# Reading a Binder Interface: C-type Lectin Domain-Containing Protein (Poeciliinae)

Target sequence: SSAATQTLLLHPLLLWTSDIYHLNLGISILYLKCSILFEGTNTPLDCPAGWTWYNGRCFVFVKDLKRWIMAENTCLSMDGNLASMHSMDQYNFIRELIYNETGKHTSTWVGAHDSAQEGVWMWSDGSKFVFKVWGENEPNNIRGMEHCLQINHNGIYYWRYTTSCAKKLPFICARPL

Starting binder sequence: QDEDLEDKKEEFEDIKKMFKQNVNPAIAKAMLKDLIKELKDYGGDDDDLAEALLAEAAELASQ

Modelled complex:
């Protein structure tokens, strides 16, 4: 087999996985993102067909254009929520997923909103809202009617208030394994 | 104009579905409030539909 097999033999398993899974008897370990083999490391279970595994959760881009509440309802019907984001790496993964599906950094709904109390941002899946990628002096509420978060507005890298929750956009759903 | 009002009717139907499902009621309430504000500002010649939508939206908001 390959150099990766030699690594498994000489290295007490470990690595690897974080990012690259190769090896051993077959290519199946590549498809499992292995490594698996790490103690305490989450091993991928099957995500539903068409969904992409990332760090213990499954994600899918839905191209249908929907208002935020109907996008969330659609994700709920698939046993998920609009996606929450908790690190720069996860944010970049979601942007790459969108890019892979559309060929560009398309404006896309995610699960953040402050509709219950202005300025108090929350993820619709109930996870803690700690990670933020706001521009300088953002968020602001100069319009008074913008309570839902889209990413990639005009292809821009960071988060913005841009419009009401009534805008129709494609969206990312996420669910646990 | 007719296309804009048809979009507001569709938005209202989406809001009503959200209330029926009782999921994310804070967002549905915020969207309903905004829709009512927009309908009050609506000044098209086809006032019957806009007035009917406004009346129904306002009644829902009062509940």
């Amino acid at each position: 087999s390959s150099a990766a097999t030699q690594t498994l033999l000489l290295h007490p398993l470990l690595l690897w996985t974080s990012d690259i899974y190769h090896l051993n008897l077959g290519i199946s370990i590549l498809y499992l993102k292995c490594s698996i083999l790490f103690e305490g490391t989450n091993t991928p279970l099957d995500c539903p067909a068409g969904w992409t595994w990332y760090n213990g959760r499954c994600f899918v881009f839905v191209k249908d254009l929907k208002r935020w509440i109907m996008a969330e309802n659609t994700c709920l019907s698939m046993d998920g929520n609009l996606a929450s984001m908790h690190s720069m790496d996860q944010y970049n993964f979601i942007r790459e997923l969108i890019y892979n599906e559309t060929g560009k950094h398309t404006s896309t709904w995610v699960g953040a909103h402050d509709s219950a109390q202005e300025g108090v941002w929350m993820w619709s899946d109930g996870s803690k809202f700690v990670f933020k990628v706001w521009g300088e002096n953002e968020p602001n509420n100069i319009r008074g009617m913008e309570h839902c978060l889209q990413i990639n507005h005009n292809g821009i890298y960071y988060w913005r208030y841009t419009t009401s929750c009534a805008k129709k956009l494609p969206f990312i759903c996420a669910r646990p394994l | 104009q007719d296309e804009d009002l048809e979009d507001k009717k569709e938005e209202f139907e989406d809001i009503k579905k959200m209330f029926k499902q009782n999921v994310n009621p804070a967002i549905a309430k915020a969207m309903l409030k905004d829709l009512i504000k927009e309908l009050k500002d609506y000044g098209g010649d086809d006032d019957d539909l806009a007035e009917a939508l406004l009346a129904e939206a306002a009644e829902l908001a009062s509940q």

The structures and binding outcomes here are computational estimates from predicted interfaces; none has been measured.

## 1. E11->D + N24->L + D34->N

**Problem.** The first mutant changes helix 1 (E11->D), the loop (N24->L) and helix 2 (D34->N) of the starting design. Does predicted affinity rise or fall?

**Solution.** Predicted affinity falls, and the starting design stays the running best. There, the binder's E11 packs against target R67 and A166, D34 packs against target M145, and N24 only grazes W68 and E72. The model cannot place the mutant reliably, so its new contacts are unknown. With three mutations together, none can be singled out.

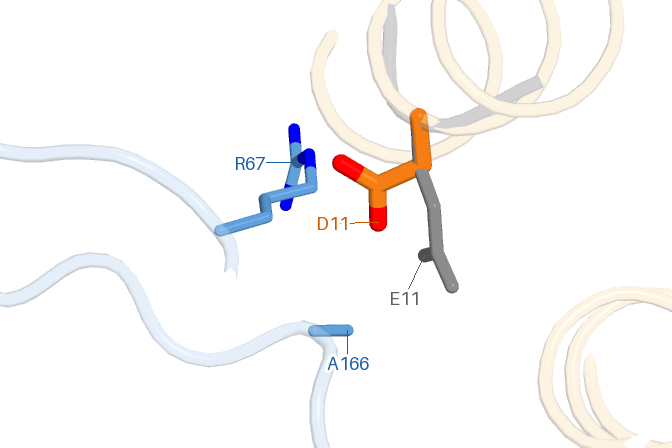
E11->D, with the mutant laid onto the earlier design's pose, near target R67 and A166 (old side chain gray, new one orange, target residues blue). Dashes in these pictures mark polar contacts in a single prediction; some don't hold up in repeat predictions, and the text doesn't count them.

## 2. E11->K + M18->I

**Problem.** Two helix 1 positions change in the starting design: E11->K and M18->I. What happens to predicted binding?

**Solution.** Predicted binding is reduced, and neither mutation is kept. Before the change, E11 lies against target R67 and A166, and M18 packs on target I69. No trustworthy pose emerges for the mutant. Lysine would bring a positive charge close to the positive R67, a likely source of repulsion, though M18->I may share the blame.

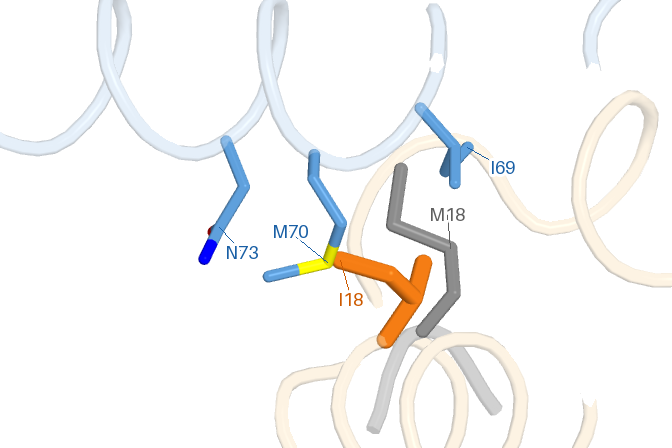
M18->I near target I69, M70 and N73.

## 3. M31->Y + D34->N

**Problem.** On helix 2 of the starting design, M31->Y and D34->N are made together. Is the mutant predicted to bind better or worse?

**Solution.** Worse: predicted affinity drops, and the starting design is retained. Its M31 packs on target I69, C165 and A166, while D34 packs on M145. The mutant's placement is too uncertain to show what replaces these contacts. Tyrosine is bulkier than methionine and may fit poorly here, but D34->N changes at the same time.

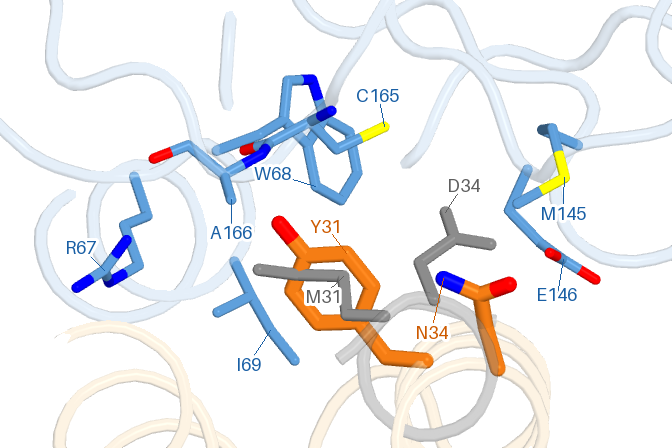
M31->Y and D34->N among target R67, W68, I69, M145, E146, C165 and A166.

## 4. I15->Y + K17->E

**Problem.** Helix 1 of the starting design receives I15->Y and K17->E. How does predicted affinity respond?

**Solution.** It rises greatly, and both mutations enter the running best. I15 had no lasting contact with the target; Y15 packs on target I69. K17 only grazed M70, and E17 has no steady contact. Elsewhere, binder M31 gains W68 but loses A166, A26 loses A116, and I27 loses S115. Tyrosine's larger aromatic side chain plausibly helps cover I69, although K17->E is not tested separately.

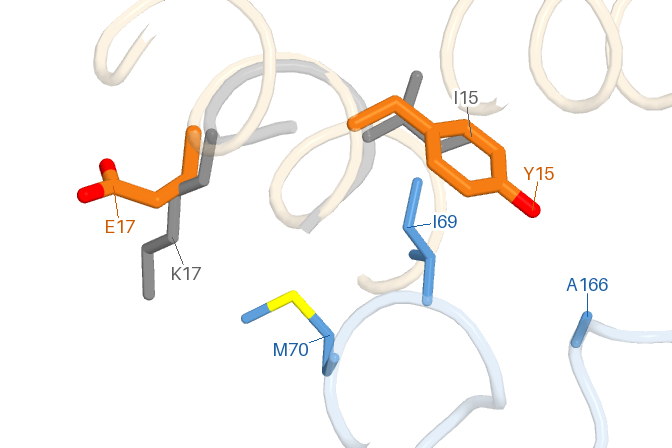
I15->Y and K17->E near target I69, M70 and A166.

## 5. Y15->F + M31->E

**Problem.** The next mutant combines Y15->F on helix 1 with M31->E on helix 2. Does the running best survive the challenge?

**Solution.** It does, since predicted binding is reduced sharply. In the running best, Y15 packs on target I69, and M31 packs on W68, I69 and C165. The mutant has no dependable pose. A charged glutamate is probably unwelcome in M31's largely nonpolar surroundings; the effect of removing tyrosine's hydroxyl cannot be separated from it.

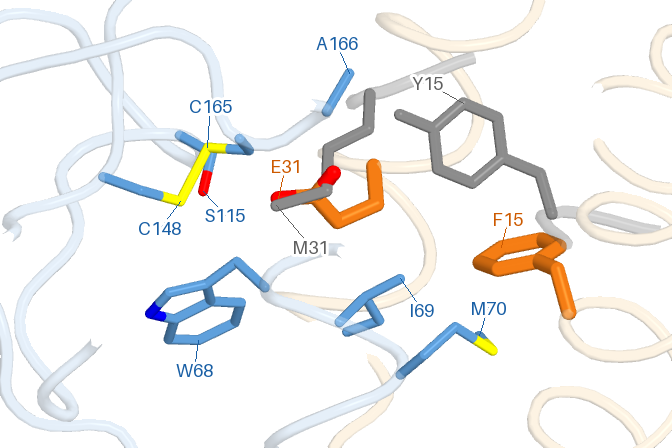
M31->E and Y15->F near target W68, I69, M70, S115, C148, C165 and A166.

## 6. E10->A + K37->E

**Problem.** Now E10->A on helix 1 joins K37->E on helix 2. Which way does predicted affinity move?

**Solution.** Down, so the running best is unchanged. The binder's E10 forms salt bridges with target R67 and K168, whereas A10 merely grazes R67. K37 packs on target M145, but E37 hardly reaches it. Alanine has no charge to pair with the two basic residues, which may contribute to the fall; the weakened contact at position 37 may too.

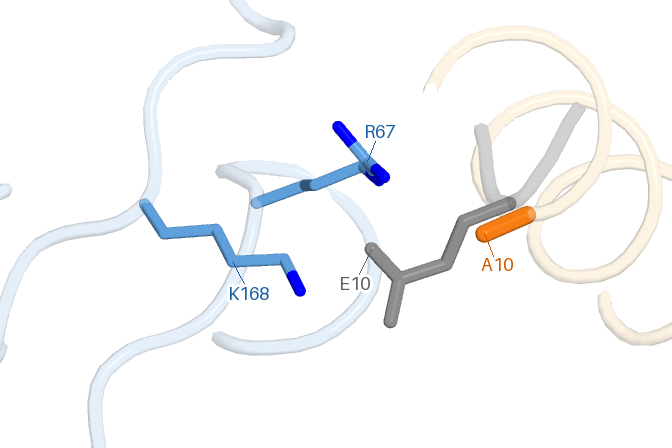
E10->A near target R67 and K168.

## 7. A30->G + M31->L + D34->Y

**Problem.** Three helix 2 mutations are made together: A30->G, M31->L and D34->Y. Is predicted binding improved?

**Solution.** Yes, clearly, and all three join the running best. D34 packed on target M145; Y34 packs on S115 and H147 instead. L31 keeps I69 and C165, gains S115 and gives up W68. G30 makes only a faint contact with S115, where A30 had packed. The larger, aromatic Y34 may suit its new neighbors, but the trial does not isolate it.

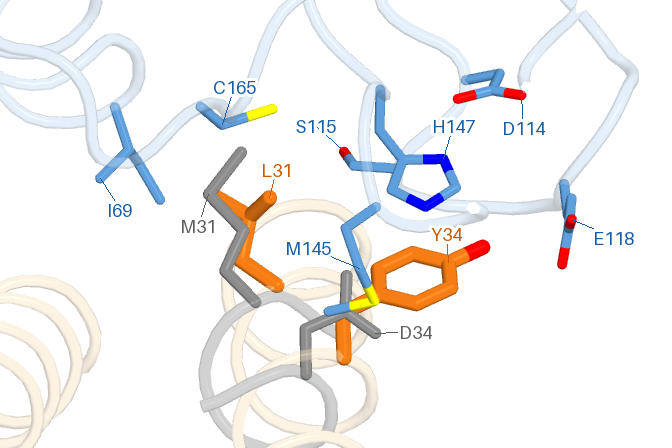
M31->L and D34->Y near target I69, D114, S115, E118, M145, H147 and C165.

## 8. D7->T + E10->Y

**Problem.** Two acidic residues on helix 1 are replaced, D7->T and E10->Y. What becomes of predicted affinity?

**Solution.** Predicted affinity falls steeply, and the running best keeps both acids. D7 forms a salt bridge with target R67; E10 forms them with R67 and K168. The mutant cannot be positioned with confidence. Removing two negative charges facing a basic patch is a reasonable explanation, without showing which one matters more.

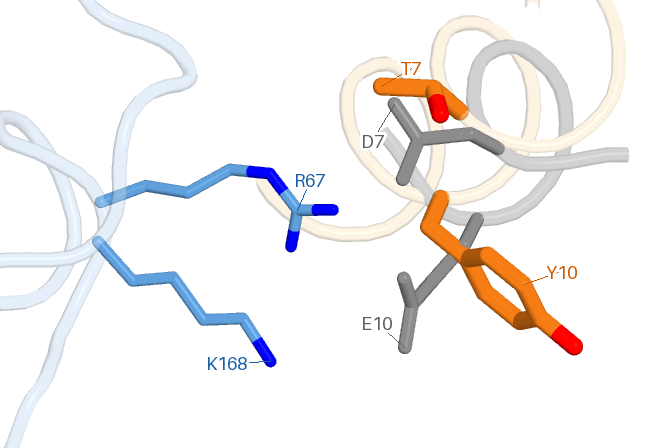
E10->Y and D7->T near target R67 and K168.

## 9. L31->F + Y34->F + E38->K

**Problem.** Helix 2 takes L31->F, Y34->F and E38->K. Do these mutations strengthen the predicted interface?

**Solution.** No: predicted binding is far weaker, and none is carried forward. Yet contacts multiply. F31 keeps I69, S115 and C165 and adds target W68, E146 and C148. F34 keeps S115 but exchanges H147 for E118, G144, M145 and E146. K38 trades packing on M145 for a salt bridge with E146. One possible cost is that binder E11 now sits near E146, another negative charge. More contacts do not guarantee a better prediction.

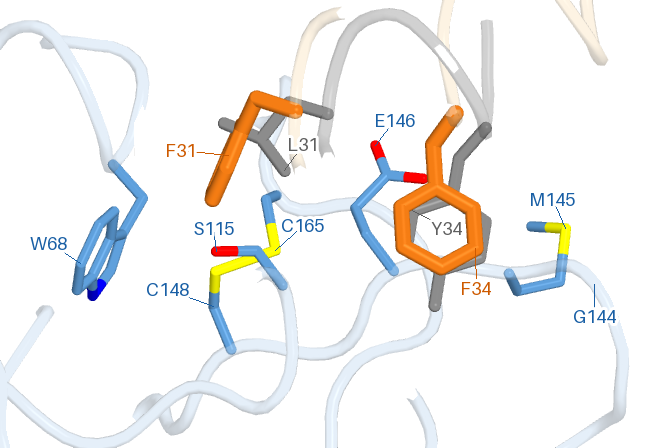
L31->F and Y34->F near target W68, S115, G144, M145, E146, C148 and C165.

## 10. E10->V + E11->I + Y34->F

**Problem.** This mutant carries E10->V and E11->I on helix 1, plus Y34->F on helix 2. Does it outrank the running best?

**Solution.** Predicted binding is essentially unchanged, so the running best stays. V10 loses the salt bridges to target R67 and K168, keeping a slight touch on R67. I11 still packs on R67 and A166, as E11 did, and F34 retains S115 and H147. Binder I27 loses its contact with I69. The preserved packing may offset the lost charge pairing.

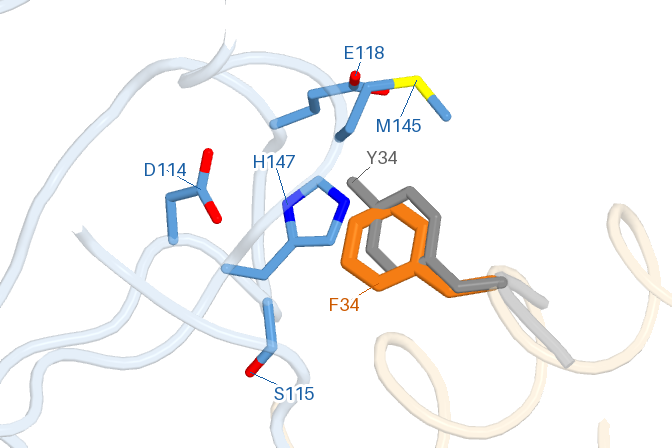
Y34->F near target D114, S115, E118, M145 and H147.

## 11. E3->P + E11->V

**Problem.** Helix 1 of the running best is given E3->P and E11->V. Better, worse or level?

**Solution.** Predicted affinity rises plainly, and both mutations are adopted. V11 packs on target R67 and A166, just as E11 did; position 3 has no steady target contact before or after. Meanwhile, E10 loses its salt bridges with R67 and K168, and I27 loses I69. Nonpolar valine may suit A166 better than glutamate, but the contacts do not fully explain the gain, and E3->P could contribute.

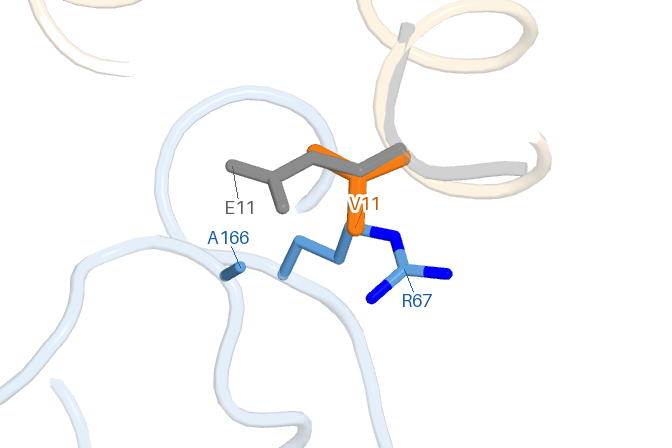
E11->V near target R67 and A166.

## 12. E10->L + I27->E

**Problem.** E10->L on helix 1 is paired with I27->E on helix 2. How does the mutant fare?

**Solution.** Predicted binding is reduced severely, leaving the running best in place. There, E10 has only a light touch on target R67, while I27 packs on W68 and H113. The mutant yields no reliable pose. Putting a charge where isoleucine met W68's aromatic surface is a likely problem, though the pair was not split.

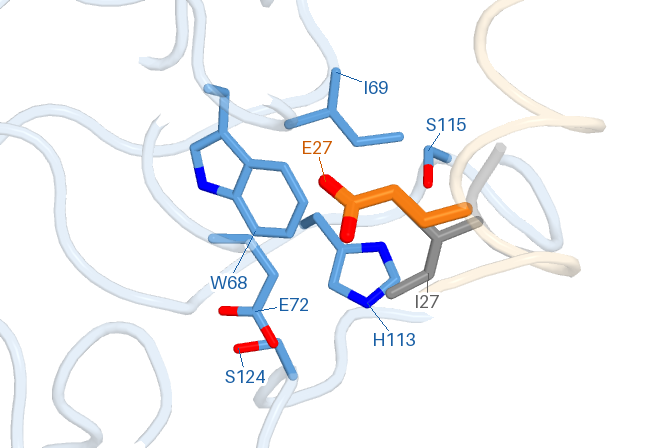
I27->E, with the mutant laid onto the earlier design's pose, near target W68, I69, E72, H113, S115 and S124.

## 13. M18->V + N24->L

**Problem.** M18->V on helix 1 is combined with N24->L in the loop. Is predicted affinity maintained?

**Solution.** It is not; it falls heavily, and both mutations are dropped. M18 packs on target I69, M70 and N73 in the running best, whereas N24 has no steady contact. The mutant's pose is unreliable. Valine is smaller than methionine and may cover less of this surface, but N24->L could also do harm.

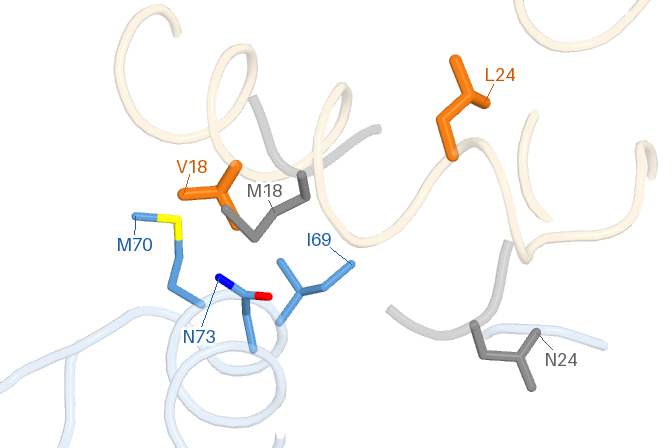
M18->V and N24->L, with the mutant laid onto the earlier design's pose, near target I69, M70 and N73.

## 14. E10->Q + D14->R

**Problem.** On helix 1, E10->Q removes a negative charge and D14->R reverses one. What is the predicted effect?

**Solution.** A large loss of predicted affinity; the running best remains. D14 packs on target R67 and M70 and forms a salt bridge with R67, while E10 only brushes R67. No convincing pose is found for the mutant. Arginine at position 14 would face R67 with like charge, so repulsion is a likely contributor.

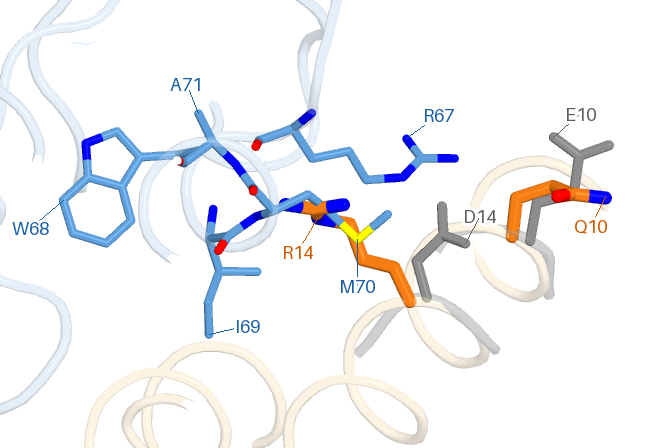
D14->R and E10->Q, with the mutant laid onto the earlier design's pose, near target R67, W68, I69, M70 and A71.

## 15. N22->D + A26->F

**Problem.** N22->D in the loop accompanies A26->F on helix 2. Does predicted binding shift?

**Solution.** It stays about level, and the mutations are not carried forward. Both residues sit at the interface's margin: position 22 lightly touches target N73 and L76, and position 26 lightly touches A116, before and after. Binder E10 regains a salt bridge with R67, without a visible benefit. Such slight contacts probably leave little to gain or lose.

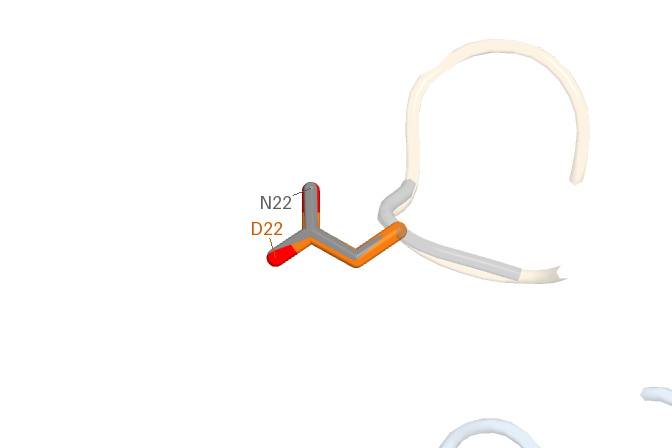
N22->D, with no target residue close enough to be drawn.

## 16. M18->Y + Y34->S

**Problem.** M18->Y on helix 1 meets Y34->S on helix 2. Can the mutant displace the running best?

**Solution.** It cannot: predicted affinity falls far below it. Y18 holds target I69 and N73 but loses M70. S34 barely reaches M145 and H147, where Y34 packed on S115 and H147. Binder Q21 loses N73, and V23 loses I69 and N73. New salt bridges from D7 and E10 to R67, and packing of E17 on M70, do not compensate. Serine's small size probably costs contact at position 34, but M18->Y is not cleared.

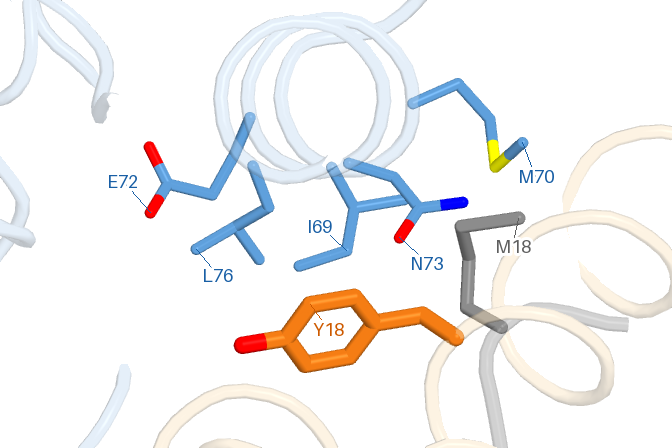
M18->Y near target I69, M70, E72, N73 and L76.

## 17. Y15->T + E38->L

**Problem.** Y15->T on helix 1 and E38->L on helix 2 are made together. Does predicted binding hold?

**Solution.** Predicted binding is reduced drastically, and the running best is kept. Its Y15 packs on target I69, and its E38 packs on M145. The mutant has no settled pose. Threonine is smaller and lacks an aromatic ring, so it may cover I69 poorly; E38->L remains a possible second cause.

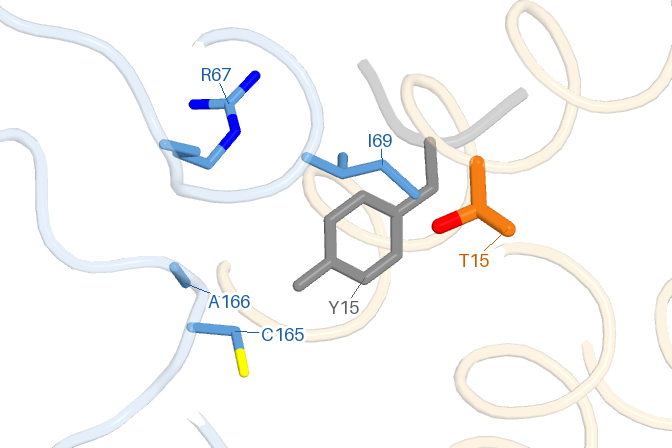
Y15->T near target R67, I69, C165 and A166.

## The design that emerges

The overall best is the mutant from section 11, predicted to bind far better than the starting design. It carries E3->P, E11->V, I15->Y, K17->E, A30->G, M31->L and D34->Y.

Final binder sequence: QDPDLEDKKEVFEDYKEMFKQNVNPAIAKGLLKYLIKELKDYGGDDDDLAEALLAEAAELASQ

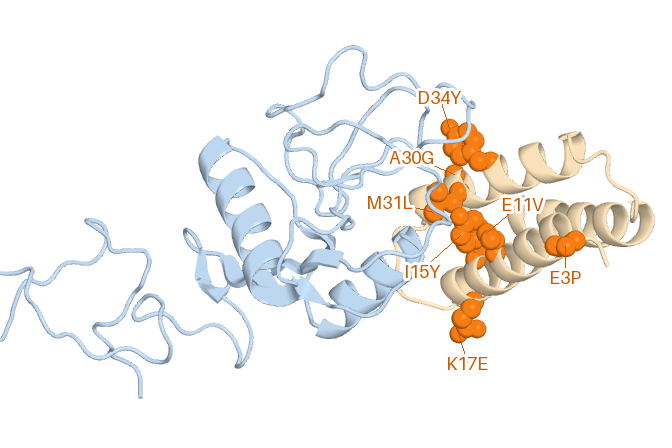
The whole final complex, with the target pale blue, the binder pale orange, and the side chains that differ from the start shown as orange spheres.

## What this target wants from a binder

The predictions favor a nonpolar center. Binder Y15, M18, V23, I27 and L31 gather around target I69 and its neighbors, including W68, M70 and C165. Tyrosine at 15, methionine at 18, isoleucine at 27 and leucine at 31 belong to the best design; mutants with glutamate at 27 or 31 fare far worse, always alongside another change.

Near target R67, the predictions favor keeping D14 acidic and avoiding added positive charge on the binder. Position 11 tolerates nonpolar side chains: valine appears in an improved mutant and isoleucine in an unchanged one. The salt bridges of E10 are not decisive, since predicted affinity can hold or rise without them.

At position 34, an aromatic side chain reaching S115 and H147 looks favorable. Phenylalanine keeps those contacts in one level mutant, but serine appears in a much weaker one. E38, beside M145, is best left alone for now, as both mutants that change it fall sharply.

Avoid judging by contact number alone. Most mutations were also tested in company, so these are leads for single-mutation tests, not settled rules.